# A two-helix minibinder against an HxlR-type helix-turn-helix protein

The starting design is a 65-residue minibinder that lays two helices against an HTH hxlR-type domain-containing protein from Actinomycetota. No experiment stands behind the structures or binding outcomes described here; all are predictions.

The target sequence, which may be one domain of the protein: MPASQTPRARVAASTPCTEVCPQFHEAIELIGKRWTGAIVCALTERPMRFGELGKAVPGLSDRLLSQRLRELEEEGLVEREVEAGTPVRVTYSLTPTGADLGPAIRELKAWAKRWKQTG

The starting binder: SEIIKELKEIVLAYFSANFNIIDKEIKEAEEKGDEERAKILYSKESALMNWFEETMSALYELEEQ

Predicted complex (target, then binder):
């Protein structure tokens, strides 16, 4: 068992992952929620409307999509915009912080593909 | 057409008003930890989003005819 269960108050940037850190735990719990990684992955390609996201992530119910998008907005990874235009649109996009998650997601995808590769 | 332009304005106003109400109610439900109400509200929000997208697309397509 780890010798300490106390969360660290602050972890400096560039700290090696040689310590249990509550920020990493929180990040893993966030992106580990069902469909969250798929939604972030879809948005790394381009901003999307709600209906487009539903199509990009098959099997994701509209209710759960709405819930996940709000969770991602609350965490500062996704933003919602009402764009004036033809037609008027509501689109979702990654924030700069959310876009910074993109490389980590790509590495996780690459690792997962190797892990589950059967041939 | 002037009628289609007026309909788009009405649809946008209806969307905006209802979106703001639902948004406020979702935030309140989440702050209270009321998961059952939040799920109902997420369903209402998704329905509003789909309705808005379908309705606006239809209105713009009619305008192009």
């Amino acid at each position: 068992m780890p010798a300490s269960q106390t969360p660290r108050a602050r972890v400096a940037a560039s700290t090696p992952c040689t310590e249990v850190c509550p920020q990493f735990h929180e990040a893993i719990e966030l992106i580990g929620k069902r469909w969250t990684g798929a939604i972030v992955c879809a948005l790394t390609e381009r901003p999307m409307r709600f209906g487009e996201l539903g199509k990009a992530v098959p099997g994701l119910s509209d209710r759960l999509l709405s819930q996940r998008l709000r969770e991602l907005e609350e965490e500062g990874l996704v933003e919602r915009e009402v764009e004036a235009g033809t037609p008027v649109r509501v689109t979702y996009s990654l924030t700069p912080t959310g876009a910074d998650l993109g490389p980590a997601i790509r590495e996780l995808k690459a690792w997962a593909k190797r892990w589950k590769q059967t041939g | 057409s002037e009628i289609i332009k007026e309909l788009k304005e009405i649809v946008l106003a209806y969307f905006s008003a209802n979106f703001n109400i639902i948004d406020k109610e979702i935030k309140e439900a989440e702050e209270k930890g009321d998961e059952e109400r939040a799920k109902i509200l997420y369903s209402k929000e998704s329905a509003l989003m789909n309705w808005f997208e379908e309705t606006m697309s239809a209105l713009y397509e009619l305008e192009e005819q």

The binder's second helix supplies most of the interface. Its K39, Y42, E45 and S46 follow a helical stretch of the target that bears D62, R63, S66, Q67 and R70. Binder M49, N50 and E53 gather around target F50, while binder F52, M56 and Y60 reach target V90 and the loop preceding it. From the first helix, F15 and F19 rest on target strand residues V90 and R80, and binder D23 and I26 meet target R70.

Each step alters the parent, meaning the best design so far, and is judged against it.

## D23M

Binder D23, in the first helix, forms a salt bridge with target R70 and is replaced by methionine. The prediction is a large regression from the parent.

The variant has no reliably modelled placement on the target. Methionine cannot balance an arginine's charge, so the loss of the ion pair is a likely cause. D23 stays.

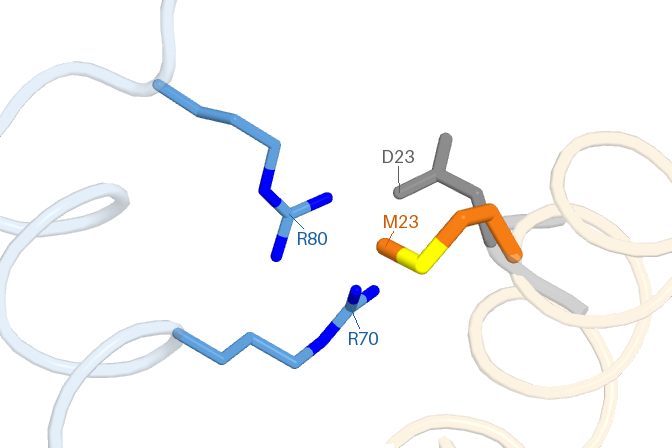
D23M beside target R70 and R80, with the old side chain in gray, the new one in orange and target residues in blue. Throughout, dashed lines are the polar contacts of just the one model drawn; the discussion ignores those that don't recur across predictions.

## E53R

Binder E53, in the second helix, lies against target R49 and hydrogen-bonds to the backbone of target F50 and G51. With arginine in its place, the binder ends up binding far worse in the prediction.

No dependable complex emerges. A carboxylate can accept hydrogen bonds from backbone amides, whereas arginine probably forfeits these and brings a positive charge toward target R49. The replacement is dropped.

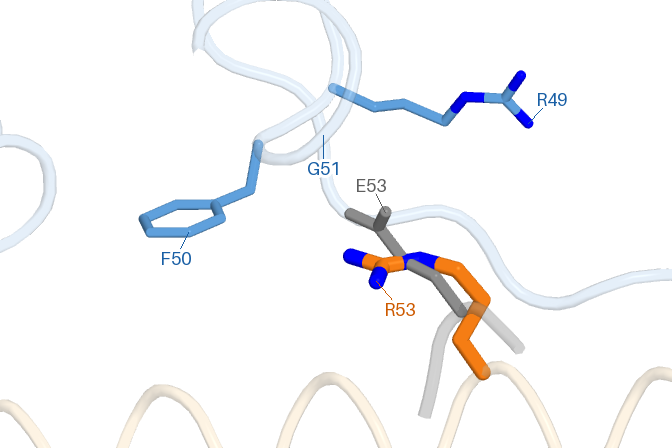
E53R with target R49, F50 and G51.

## Y42K

Lysine replaces binder Y42, a second-helix residue that rests on target Q67 and R70. This leaves a much weaker predicted binder, and the parent stands.

How the variant would sit is uncertain. A flexible, positively charged chain is presumably a poor substitute for a flat ring on this arginine-bearing helix.

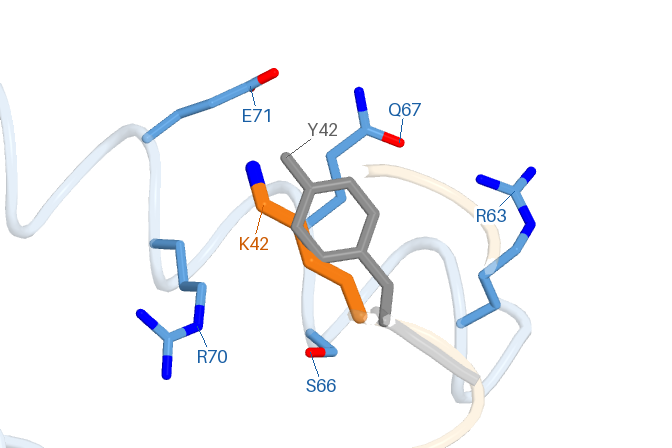
Y42K, laid onto the parent's pose, with target R63, S66, Q67, R70 and E71.

## M49L

Binder M49, midway along the second helix, nestles against target F50, V90 and Y92. Replacing it with leucine brings essentially no predicted change from the parent.

Leucine still meets target F50 and V90 but no longer Y92. The patch appears to accept either nonpolar side chain. With no clear gain, M49 is retained.

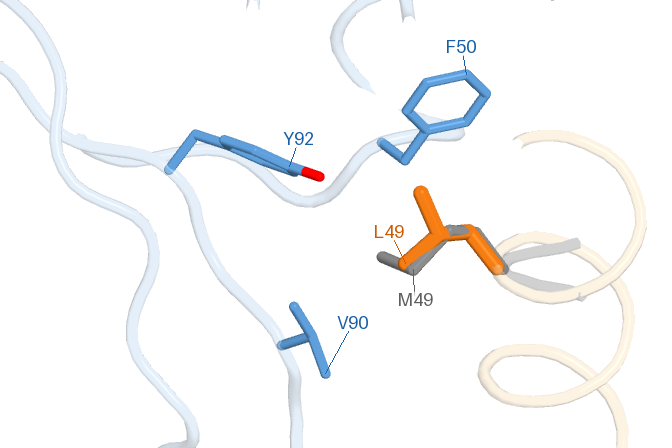
M49L among target F50, V90 and Y92.

## Y42F and E45D

This step removes the hydroxyl from binder Y42, which lies on target Q67 and R70. It also shortens binder E45, which hydrogen-bonds to target S66 and forms salt bridges with target R70 and R80. With both replacements, the binder is expected to bind far worse.

The modelled complex is too uncertain to read. The hydroxyl may matter, aspartate may suit its site poorly, or both. This step cannot separate the effects, and neither replacement is kept.

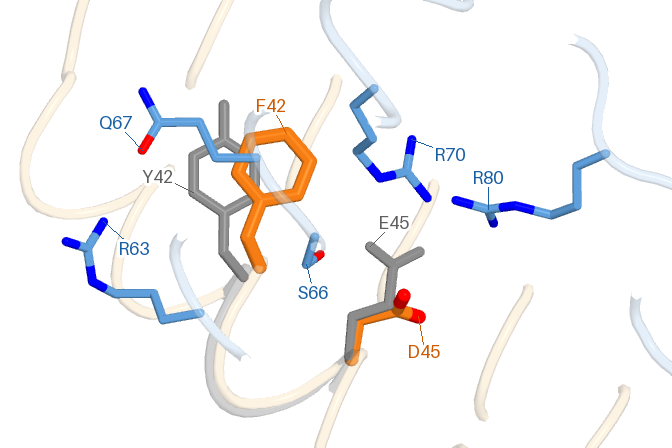
Y42F and E45D, laid onto the parent's pose, with target R63, S66, Q67, R70 and R80.

## N50V

Binder N50, in the second helix, touches target F50 and hydrogen-bonds to target D62. Valine here leaves an about equally good binder by prediction.

Valine keeps the contact with target F50 and gives up the hydrogen bond. Elsewhere, binder S43 meets target R63, and binder E53 loses its contact with target R49. The bond to D62 seems dispensable, at least when packing remains. The parent keeps N50.

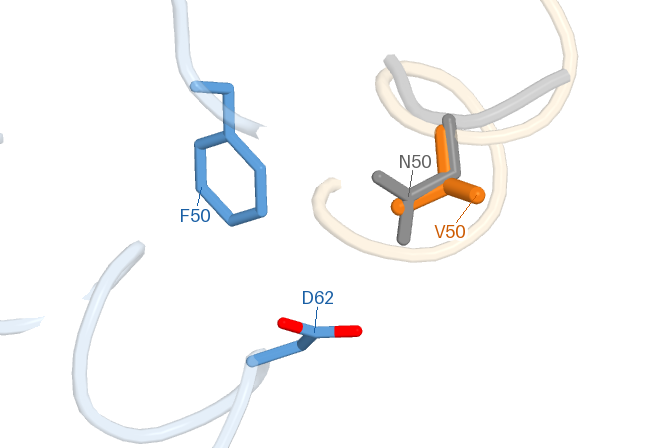
N50V next to target F50 and D62.

## E53A

Alanine replaces binder E53, removing the side chain that reaches target R49 and the backbone of target F50 and G51. The computed result is a steep regression from the parent.

No trustworthy arrangement is found. Since alanine adds neither bulk nor positive charge, the simplest explanation for both this result and E53R is the loss of glutamate's own interactions. E53 stays.

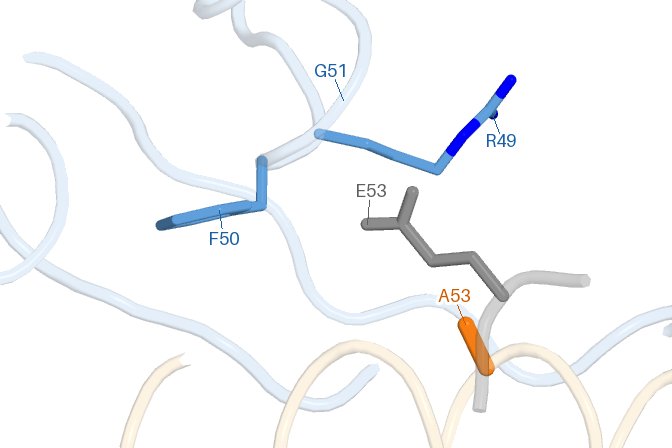
E53A with target R49, F50 and G51.

## N50S

Binder N50, the neighbour of target F50 and D62, now becomes serine. The binder ends up with worse predicted binding, and the replacement is set aside.

Its contacts cannot be assigned with confidence. Serine is polar but small, and nonpolar valine is tolerated here, which suggests that covering target F50 matters more than the ability to hydrogen-bond.

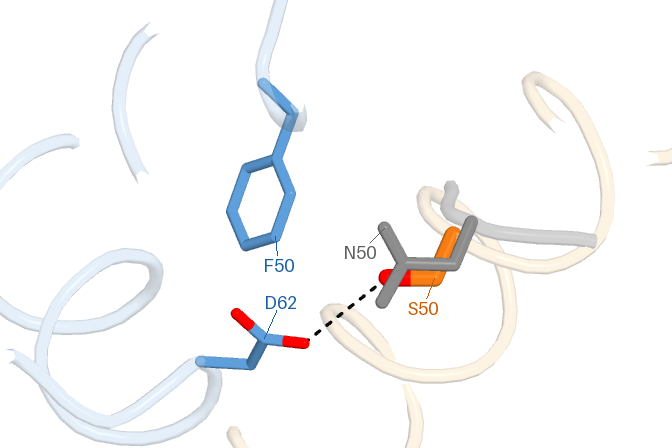
N50S next to target F50 and D62.

## E45L

Leucine replaces binder E45, the second-helix partner of target S66, R70 and R80. This leaves a stronger predicted binder, which becomes the parent.

L45 rests on target S66, and the glutamate's polar links are gone. Binder E30 now forms a salt bridge with target R70, and binder Y42 gains a backbone hydrogen bond with target S66, although binder K27 brings a like charge close to R70. Nonpolar packing may suit position 45 better, with the first helix taking over the pairing of charges.

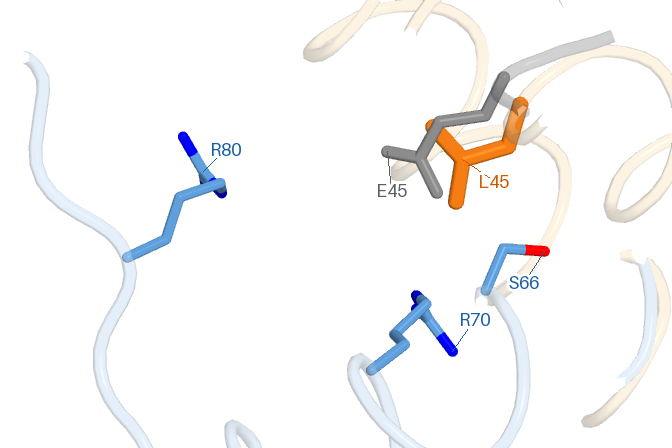
E45L with target S66, R70 and R80.

## I26V and L45F

Binder I26, which leans on target R70 from the first helix, shrinks to valine, while binder L45, on target S66, grows to phenylalanine. The pair is a large predicted regression from the parent.

V26 still meets R70, but F45 only grazes target S66 and Y92. Binder Y42 loses its packing and backbone hydrogen bond with S66, and binder K27 is no longer near R70. The bulky ring may unseat its neighbour Y42, though valine could share the blame. Both replacements are discarded.

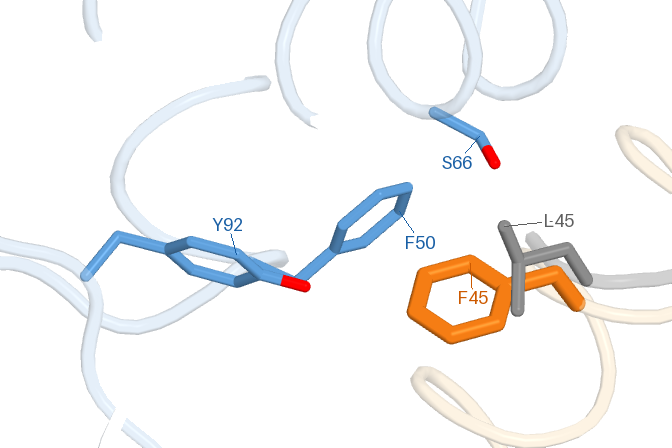
L45F with target F50, S66 and Y92.

## L12G

In the parent, binder L12 in the first helix touches target strand residue V82. With glycine there, the binder is computed to bind far worse.

G12 makes no lasting contact with the target. Binder F52 picks up target V88, while binder Y60 loses target T86. Glycine removes nonpolar surface and tends to destabilize helices, and either effect could contribute. L12 stays.

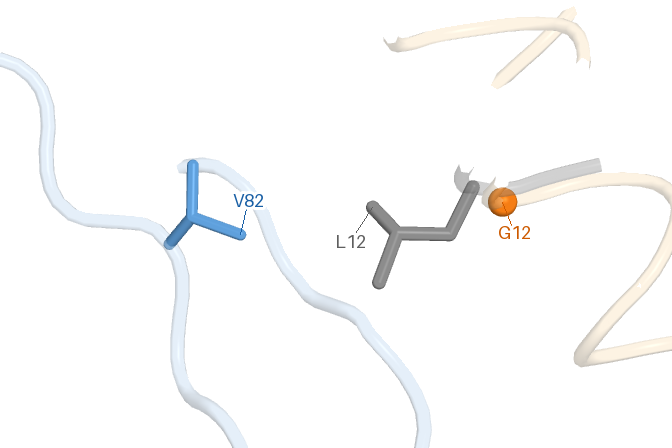
L12G opposite target V82.

## I26W

Tryptophan replaces binder I26 where it leans on target R70. The replacement leaves a far weaker binder in the prediction and is not carried forward.

The variant settles into no convincing position. A large indole may not fit beside R70, which binder D23, E30 and Y42 already surround.

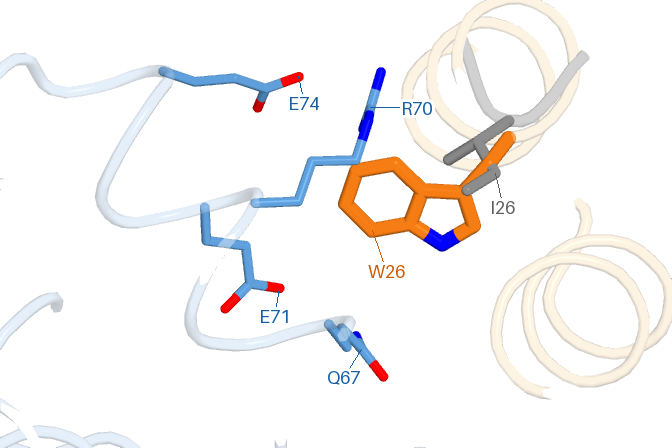
I26W, laid onto the parent's pose, with target Q67, R70, E71 and E74.

## Y42I

Binder Y42 now lies across target R63, S66, Q67 and R70, with a backbone hydrogen bond to S66 and a hydrogen bond to R70. Exchanging it for isoleucine gives a severe predicted regression from the parent.

No reliable binding geometry remains. Hydrophobicity alone appears insufficient, and every variant lacking this tyrosine fares poorly, consistent with a need for its broad ring and perhaps its hydroxyl. Y42 is retained.

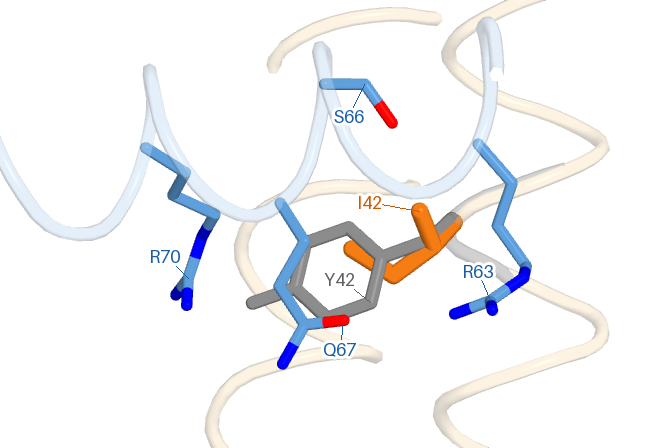
Y42I, laid onto the parent's pose, with target R63, S66, Q67 and R70.

## Y60D

Binder Y60, near the end of the second helix, covers target loop residues T86 and P87. With aspartate instead, the binder ends up binding better by prediction, and Y60D joins E45L in the parent.

D60 merely brushes P87, so direct contacts do not explain the gain. A negative charge may be favorable at longer range near this arginine-rich surface.

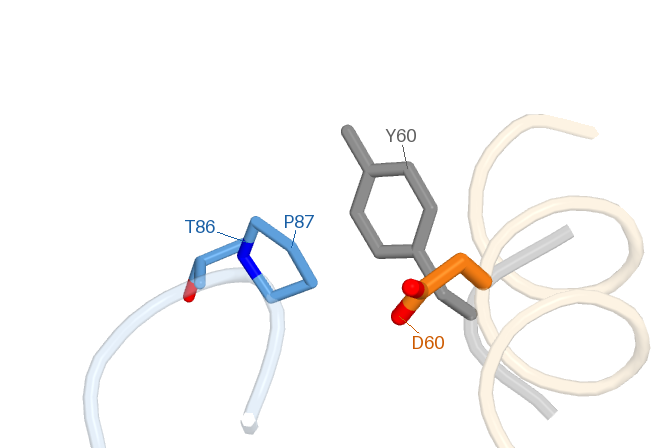
Y60D beside target T86 and P87.

## M56F

Binder M56, in the second helix, sits on target loop residue V88. Replacing it with phenylalanine leaves a much weaker modelled binder.

F56 still touches V88, but binder L12 parts from target V82. The rigid ring may disturb a fit that flexible methionine allows. M56 stays.

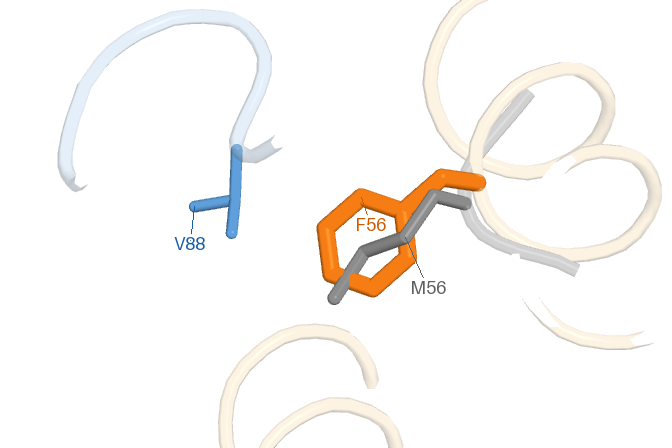
M56F against target V88.

## K39R

Binder K39, early in the second helix, lies alongside target R63 and is replaced by arginine. The prediction shows no appreciable change from the parent.

R39 makes the same contact, and the two long, positive side chains seem interchangeable here. The parent keeps K39.

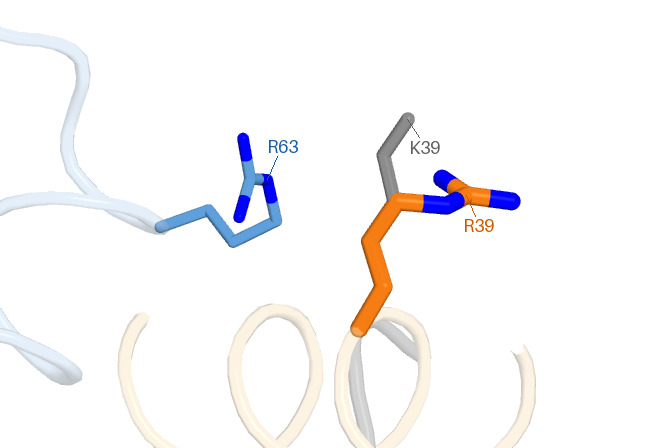
K39R alongside target R63.

## S46G and S57D

In the second helix, binder S46, which touches target F50 and D62, becomes glycine. Binder S57, which has no persistent target contact, becomes aspartate. With this pair, the binder is predicted to bind better, and both replacements are kept.

G46 only skims target F50, D62 and S66. D57 forms salt bridges with target R49 and R89, and binder E53 gains packing against R49. The new charge pairing is a plausible source of the gain, and glycine might permit a closer approach, but neither replacement is tested alone.

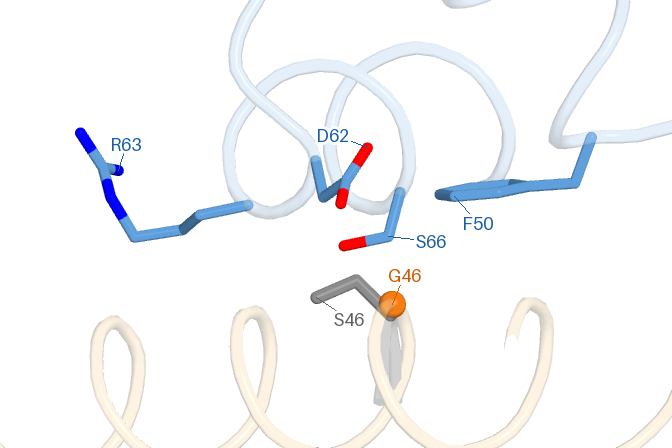
S46G with target F50, D62, R63 and S66.

## The design carrying E45L, S46G, S57D and Y60D

The best design overall: SEIIKELKEIVLAYFSANFNIIDKEIKEAEEKGDEERAKILYSKLGALMNWFEETMDALDELEEQ

It is predicted to bind far better than the starting design, and its interface is modelled with confidence. In this complex, binder D60 also forms a salt bridge with target R89.

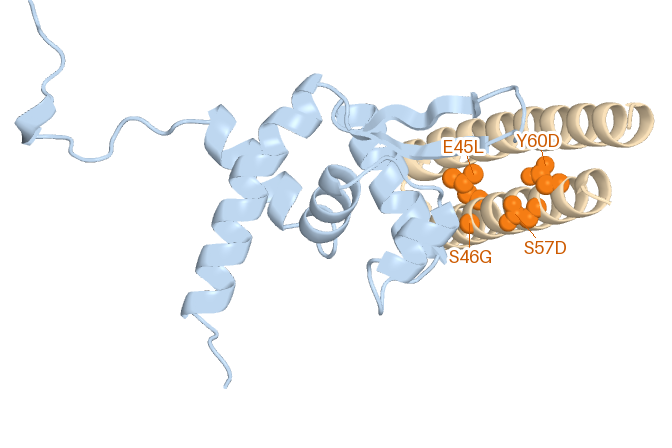
The whole final complex, with the target in pale blue, the binder in pale orange and side chains that differ from the start as orange spheres.

## What this target wants from a binder

Along the target helix bearing S66 and R70, the predictions favor a binder with an acid at position 23, tyrosine at 42, isoleucine at 26 and leucine at 45, with E30 adding a salt bridge. Around target F50, they favor glutamate at binder position 53 to engage the backbone, methionine or leucine at 49, and asparagine or valine at 50. Toward target V82 and V88, they favor keeping binder L12 and M56. Binder F15, F19 and F52 also line the interface, but their importance is untested.

Near the target's loop arginines, R49 and R89, the predictions favor an acidic end to the binder's second helix. Aspartate at 60 is supported on its own, and aspartate at 57 only together with glycine at 46. Binder position 39 accepts lysine or arginine.

The predictions disfavor removing the acids at binder positions 23 and 53, replacing Y42, or cutting positions 12 and 50 down to very small residues. They also disfavor large aromatic rings at 26 and 56, and possibly at 45, where aliphatic side chains appear to fit better.